# Fitting a helical minibinder to a GIY-YIG nuclease family protein

This site poses a mixed chemical problem: aromatic and small aliphatic side chains sit on strands, bordered by an acidic stretch of helix and by loops carrying arginine and lysine. The target is a GIY-YIG nuclease family protein from a Candidatus Bathyarchaeota archaeon, and a 68-residue minibinder meets it with two helices.

Target sequence: MRGVYVLLIYLSGDIYLNVGALGHLLFRRGFYAYVGSAQNGLEKRLKRHFQGANKKFWHIDYLIGSRAASLVAAFYKDAGKDEECKSAREFAKAGFYVKGFGCSDCGCESHLFLFGDAAIIEDLCLKMGFKRYLAKESPHCDASGA

Starting binder: QEEEEEDEEDYEIFSETIADILEAASKSENPKKYYQQAISIVNLFIRWAKSPKMKKKLQAFLEFLEKQ

In silico complex, binder last:
Amino acid sequence: MRGVYVLLIYLSGDIYLNVGALGHLLFRRGFYAYVGSAQNGLEKRLKRHFQGANKKFWHIDYLIGSRAASLVAAFYKDAGKDEECKSAREFAKAGFYVKGFGCSDCGCESHLFLFGDAAIIEDLCLKMGFKRYLAKESPHCDASGA
Amino acid sequence: QEEEEEDEEDYEIFSETIADILEAASKSENPKKYYQQAISIVNLFIRWAKSPKMKKKLQAFLEFLEKQ
Repeated sequence: MRGVYVLLIYLSGDIYLNVGALGHLLFRRGFYAYVGSAQNGLEKRLKRHFQGANKKFWHIDYLIGSRAASLVAAFYKDAGKDEECKSAREFAKAGFYVKGFGCSDCGCESHLFLFGDAAIIEDLCLKMGFKRYLAKESPHCDASGA
Repeated sequence: QEEEEEDEEDYEIFSETIADILEAASKSENPKKYYQQAISIVNLFIRWAKSPKMKKKLQAFLEFLEKQ
């Protein structure tokens, strides 16, 4: 399955991170929306974000991997890569953005946005036709054996 | 039953997130901002709760936070 997705992240304190080629960045505490896409394997991509990546592959991996970060929710819709940038531009109208974050292969200003209230992020997602991803398909950690 | 499973998955994330916020509040000289962030999170999970039982539980949490 392909799709565009939004991650709702809570950051409980200000942190400094070295984010690859972007260098050292300050992330202020608050609610973040990250806009991404997957051309194939959307569910696998979202599960990877919820589990936390062992390797830092994307800019977002550094933020989610921080001890101060909690991945609160994900939203998705079946759409092509062009919709990723359209969605990011809508978030940019409403929130502060981290310049250049997540923009290695597009012309957007940013794919990471800071808000004071988590409800604003969901409201924008619903307006743009996103659905909430119900991520916890933990099929059989102990259930099938027990 | 499907609603109960979705509510339980959400509640797990909710609980972990709230615990992190409240821990940060306990270490902060300005805990009011953390309580406001916790309120934002509770309101969001109230929107998502499927069962009336879960909504009532989260509403009780909200009332507790608003008194802090």

None of these binders has been made or tested, so structures and outcomes alike are predictions. Each variant is compared with the parent sequence, meaning the best design so far, and all edits are to the binder.

## E12K/S51T

Should E12K/S51T be made, recognition of the target is predicted to improve. Neither position 12 in helix 1 nor position 51 in a loop holds a steady contact with the target in this comparison, so the contacts do not explain the gain. Both edits carry forward.

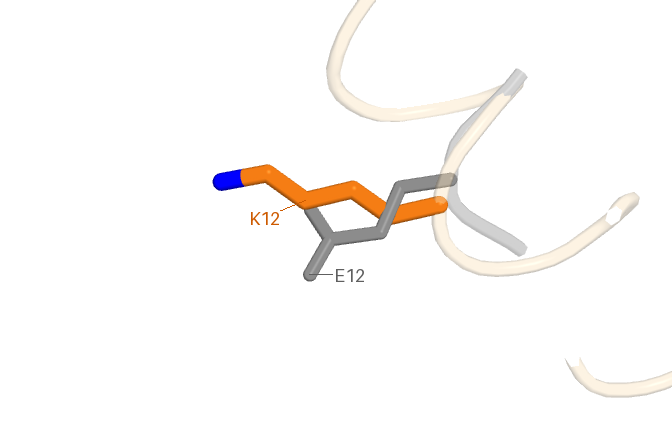
E12K, with no target residue near enough to draw; close-ups show old side chains in gray, new ones in orange and target residues in blue. Here and below, any dashes link polar atoms that lie close in one sampled model; only those that persist from model to model count as bonds in the text.

## E6N/T17Y

Applied to the parent sequence, E6N/T17Y strongly disfavors predicted binding and is dropped. In helix 1, E6 only grazes target L134, while T17 lies lightly against target Y10, S70 and V72. The variant cannot be placed reliably on the target. Tyrosine may be too bulky for position 17, though its effect is not separated from E6N.

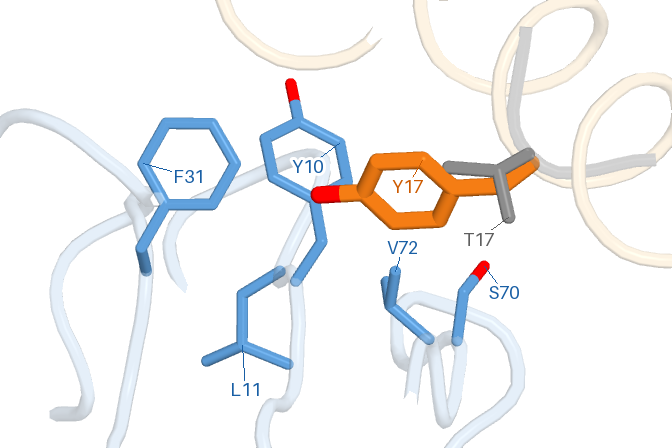
T17Y overlaid on the parent pose, near target Y10, F31, S70 and V72.

## S40I/W48D

With S40I/W48D, the binder likely ranks far below the parent sequence, which stays. In helix 2, S40 rests on target F31 and hydrogen-bonds to target D117 and the A118 backbone. W48 covers target A73, F75, E122 and R132 and hydrogen-bonds to that glutamate. No dependable pose emerges for the variant. Isoleucine lacks serine's hydroxyl and aspartate would bring negative charge near target E122, so either edit could be responsible.

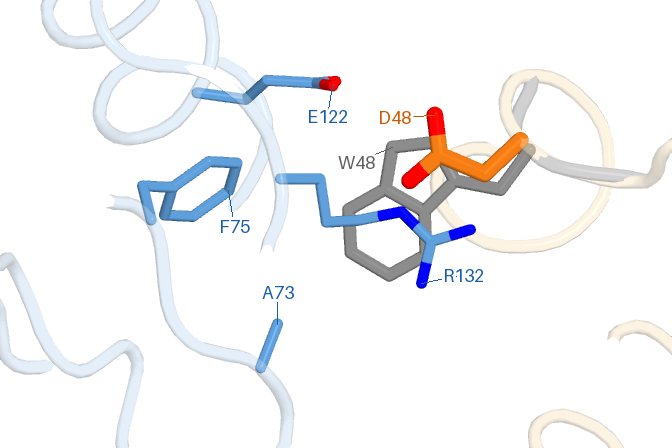
W48D overlaid on the parent pose, near target A73, F75, E122 and R132.

## Y34L/Q37D

If Y34L/Q37D is made, modelled recognition improves, and both helix 2 edits are kept. L34 gives up tyrosine's hydrogen bonds to target R29 and the S12 backbone but lies against both residues. D37 preserves glutamine's hydrogen bond to target Y10 and its packing against Y10 and F31, and adds a salt bridge to target R29. That charge pair plausibly outweighs the lost bonds, although neither edit is tested alone.

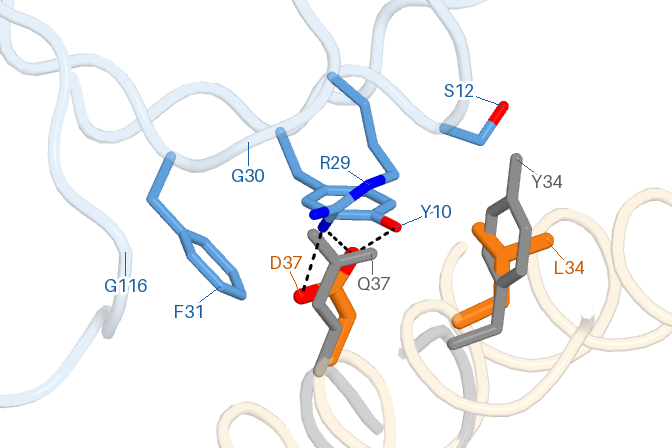
Y34L/Q37D with target Y10, S12, R29 and F31.

## K12Y/S40G/L44T

K12Y/S40G/L44T heavily disfavors computed binding and is discarded. In the current parent sequence, K12 forms a salt bridge with target E137, which Y12 loses. G40 surrenders serine's packing and hydrogen bonds, and T44 only brushes target A118 and E122, where leucine leaned on E122. Glycine and threonine are also poorer helix formers, so the damage may have several sources.

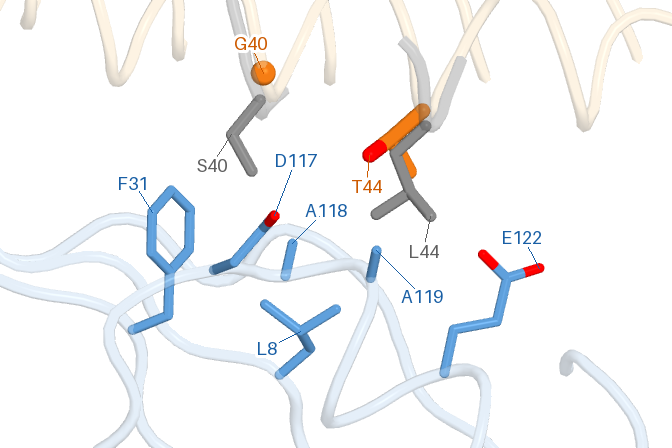
S40G/L44T with target F31, D117, A118 and E122.

## E6D/L34M/S40G

With E6D/L34M/S40G, the binder likely falls below the parent sequence, so none of these edits is kept. D6 gains packing on target L134 and a salt bridge to target K136, but M34 loses target R29 and G40 again has no lasting contact. Both S40G variants fare worse, which suggests that the serine matters without proving it.

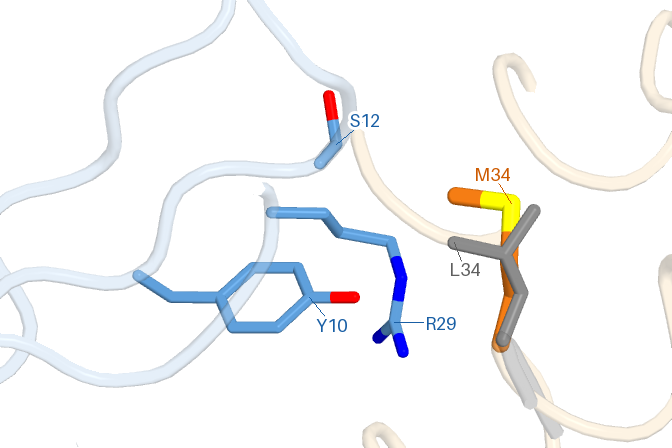
L34M with target Y10, S12 and R29.

## D20L/E23D/K33I

Should D20L/E23D/K33I be made, recognition is expected to improve, and all three edits carry forward. In helix 1, D20 hardly reaches target S70, whereas L20 settles against target S12, A68 and A69. In helix 2, I33 keeps lysine's packing against target R29 without the positive charge. Position 23 stays out of contact. Added nonpolar packing and relief of repulsion are both reasonable explanations.

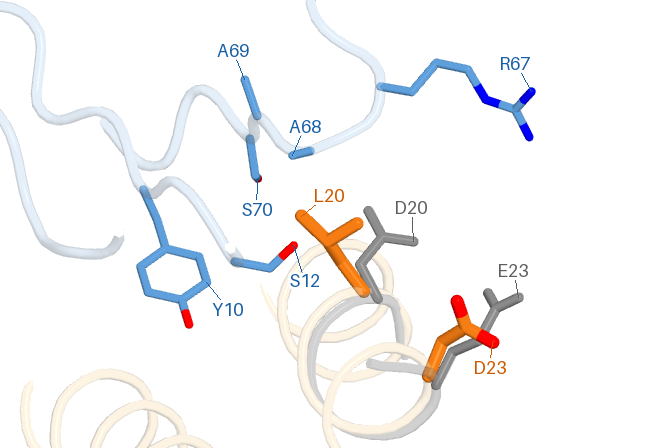
D20L/E23D with target S12, A68, A69 and S70.

## E2P/I33A

Applied to the parent sequence, E2P/I33A is predicted to be binding-neutral and is not adopted. P2 loses a faint contact with target K136. A33 largely withdraws from target R29, but binder L34 now packs there, perhaps compensating.

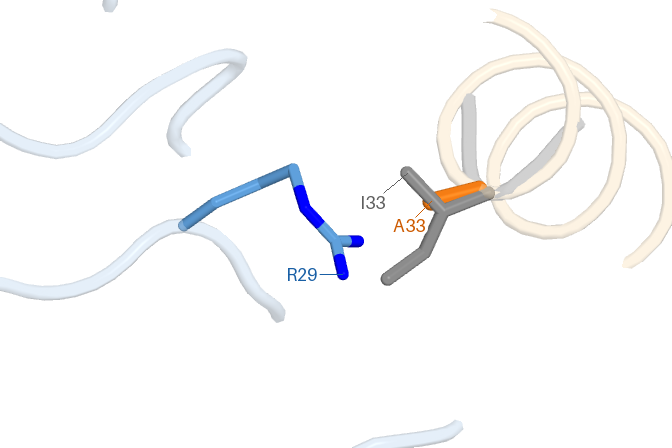
I33A with target R29.

## I33V/R47H

With I33V/R47H, the binder likely ranks alongside the parent sequence, which is retained. V33 still rests on target R29. In helix 2, H47 loses arginine's salt bridges to target E122 and D123 and merely skims E122. Those bridges seem dispensable, possibly because water competes well for exposed charges.

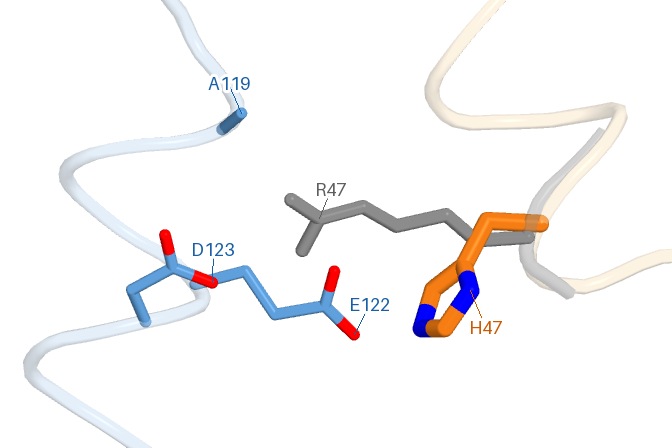
R47H with target A119, E122 and D123.

## L20E/L34I

If L20E/L34I is made, predicted recognition deteriorates, so the pair is dropped. E20 trades leucine's packing on target S12, A68 and A69 for a hydrogen bond to target S70, and binder T17 loses its own bond to that serine. Position 34 makes only light contact either way. Together with the D20L variant, this suggests that the alanine-lined patch prefers leucine to a carboxylate, which is costly to strip of water.

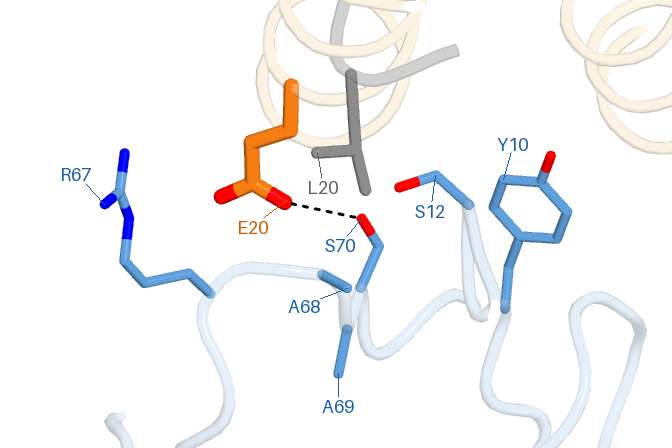
L20E with target S12, A68, A69 and S70.

## A24S/I33M

A24S/I33M is neutral for modelled binding and is not carried forward. S24 in helix 1 turns a slight contact with target S12 into a hydrogen bond, and M33 lies on target R29 as isoleucine does. The new bond may simply replace one to water.

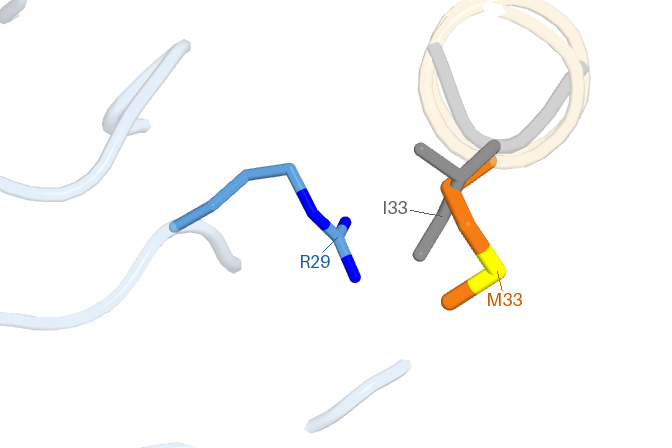
I33M with target R29.

## I41R/F45Y

With I41R/F45Y, the binder likely ranks far below the parent sequence, and the edits are discarded. In helix 2, I41 sits against target F31 and V72, and F45 also covers that valine. The variant has no trustworthy pose. Burying arginine's charge on this nonpolar surface is a plausible cause, though tyrosine's hydroxyl could contribute.

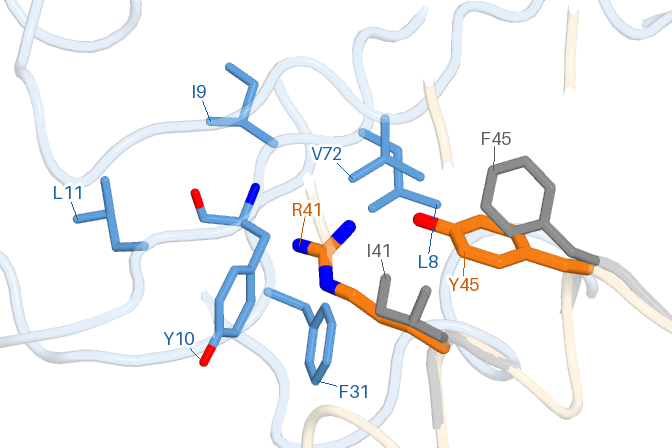
I41R/F45Y overlaid on the parent pose, near target L8, Y10, F31 and V72.

## E2Q/Q36K

Should E2Q/Q36K be made, recognition is expected to continue essentially unaltered, and the parent sequence stands. Q2 loses a marginal contact with target K136, and position 36 in helix 2 engages the target with neither side chain.

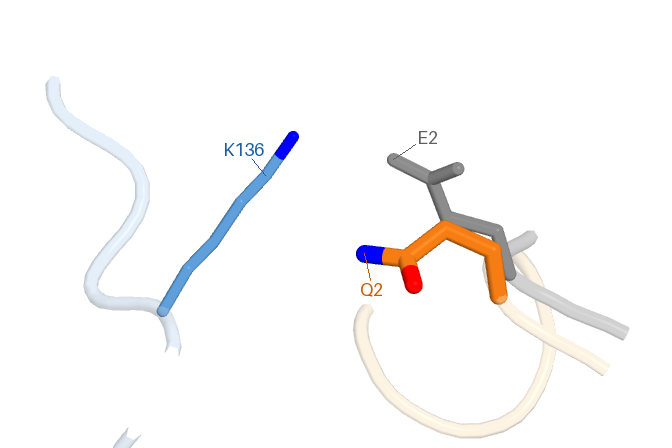
E2Q with target K136.

## L20W/R47D

Applied to the parent sequence, L20W/R47D sharply disfavors predicted binding and is rejected. W20 extends leucine's footprint to target Y10 and S70 and hydrogen-bonds to the target R67 backbone, but binder T17 and I41 lose some packing. D47 replaces the salt bridges with a like charge beside target E122. Since histidine is tolerated at 47, repulsion is a likelier cause than the missing bridges, although tryptophan's bulk may also disturb the fit.

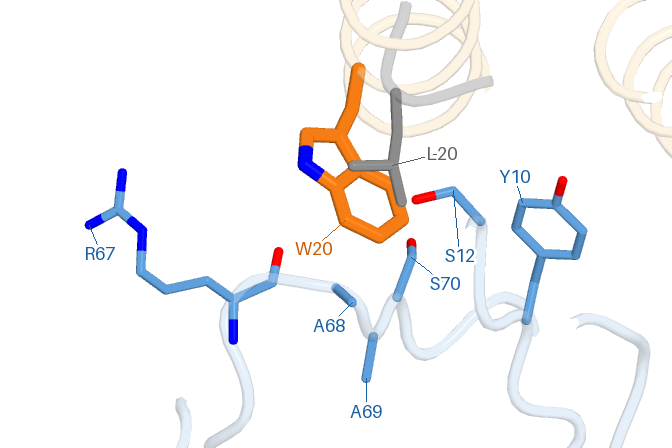
L20W with target Y10, S12, R67, A68, A69 and S70.

## I41L/F45H

With I41L/F45H, the binder likely ranks level with the parent sequence, which stays. L41 keeps target V72 but loses target F31, and H45 only grazes that valine. Compared with I41R/F45Y, this suggests that staying nonpolar at 41 matters more than having phenylalanine at 45.

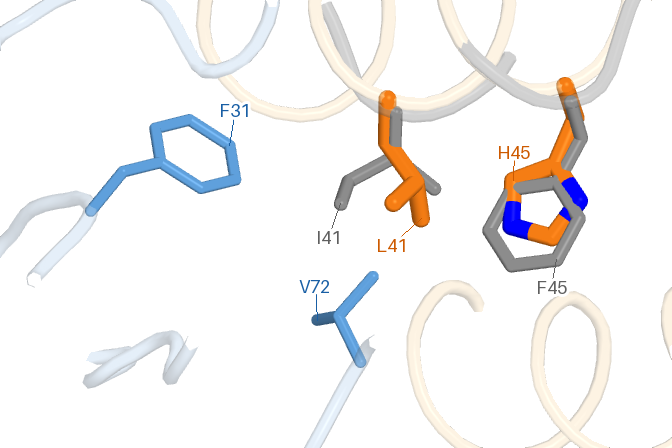
I41L/F45H with target F31 and V72.

## I33A/L34H

If I33A/L34H is made, computed recognition remains about the same, and neither edit is kept. A33 again retreats from target R29, while H34 packs against it and hydrogen-bonds to the target S12 backbone. These neighboring binder positions appear able to share the job of covering the arginine.

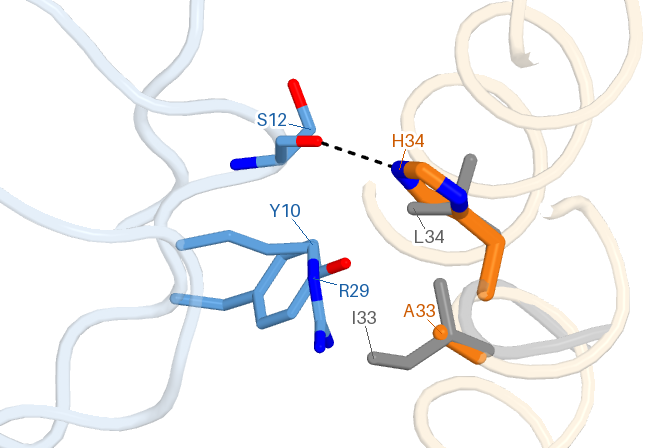
I33A/L34H with target Y10, S12 and R29.

## A38G/W48N

A38G/W48N is predicted to be binding-neutral, leaving the parent sequence in place. Position 38 in helix 2 has no stable contact before or after. N48 loses packing on target A73 and E122 but retains the hydrogen bond to E122 and the contact with target R132. The large ring thus seems optional, so the S40I/W48D result more likely reflects the added charge, the change at 40, or both.

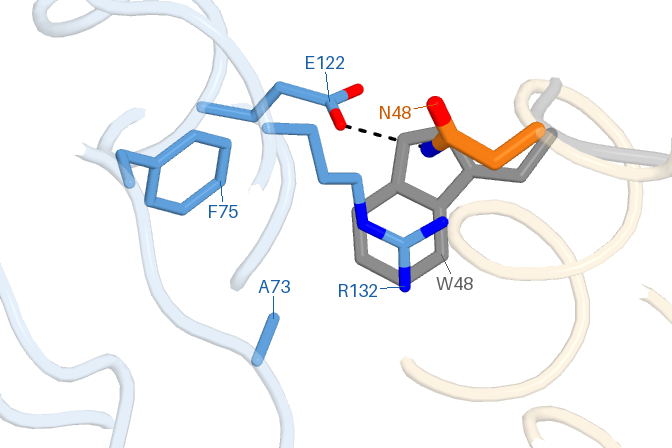
W48N with target A73, F75, E122 and R132.

## The final design and what the target wants

The best design is the D20L/E23D/K33I variant, which also carries E12K/S51T and Y34L/Q37D. It is predicted to bind far better than the starting design, with a confidently modelled interface.

Final sequence: QEEEEEDEEDYKIFSETIALILDAASKSENPKILYQDAISIVNLFIRWAKTPKMKKKLQAFLEFLEKQ

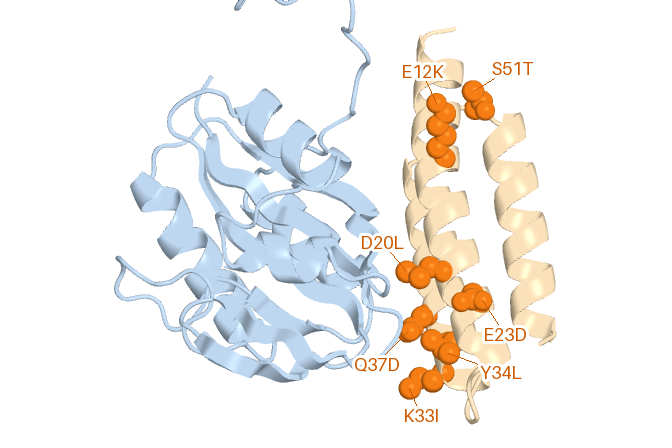
The final complex, with the target in pale blue, the binder in pale orange and side chains that differ from the start as orange spheres.

The predictions favor a nonpolar center, with binder I13, I21, I41 and F45 covering target Y10, F31 and V72, extended by leucine at 20 against target A68 and A69. Around it they favor short polar side chains: T17 bonding to target S70, D37 to target Y10 and R29, and S40 to target D117 and the A118 backbone.

Binder position 33 accepts a range of uncharged side chains beside target R29. Facing target E122, arginine or histidine serves at 47, and a neutral hydrogen-bond donor, tryptophan or asparagine, serves at 48. Because the edits come in groups, the cautions are inferences: avoid acids at 20, 47 and 48, a charge at 41, bulky aromatics at 17 and perhaps 20, and loss of the serine at 40.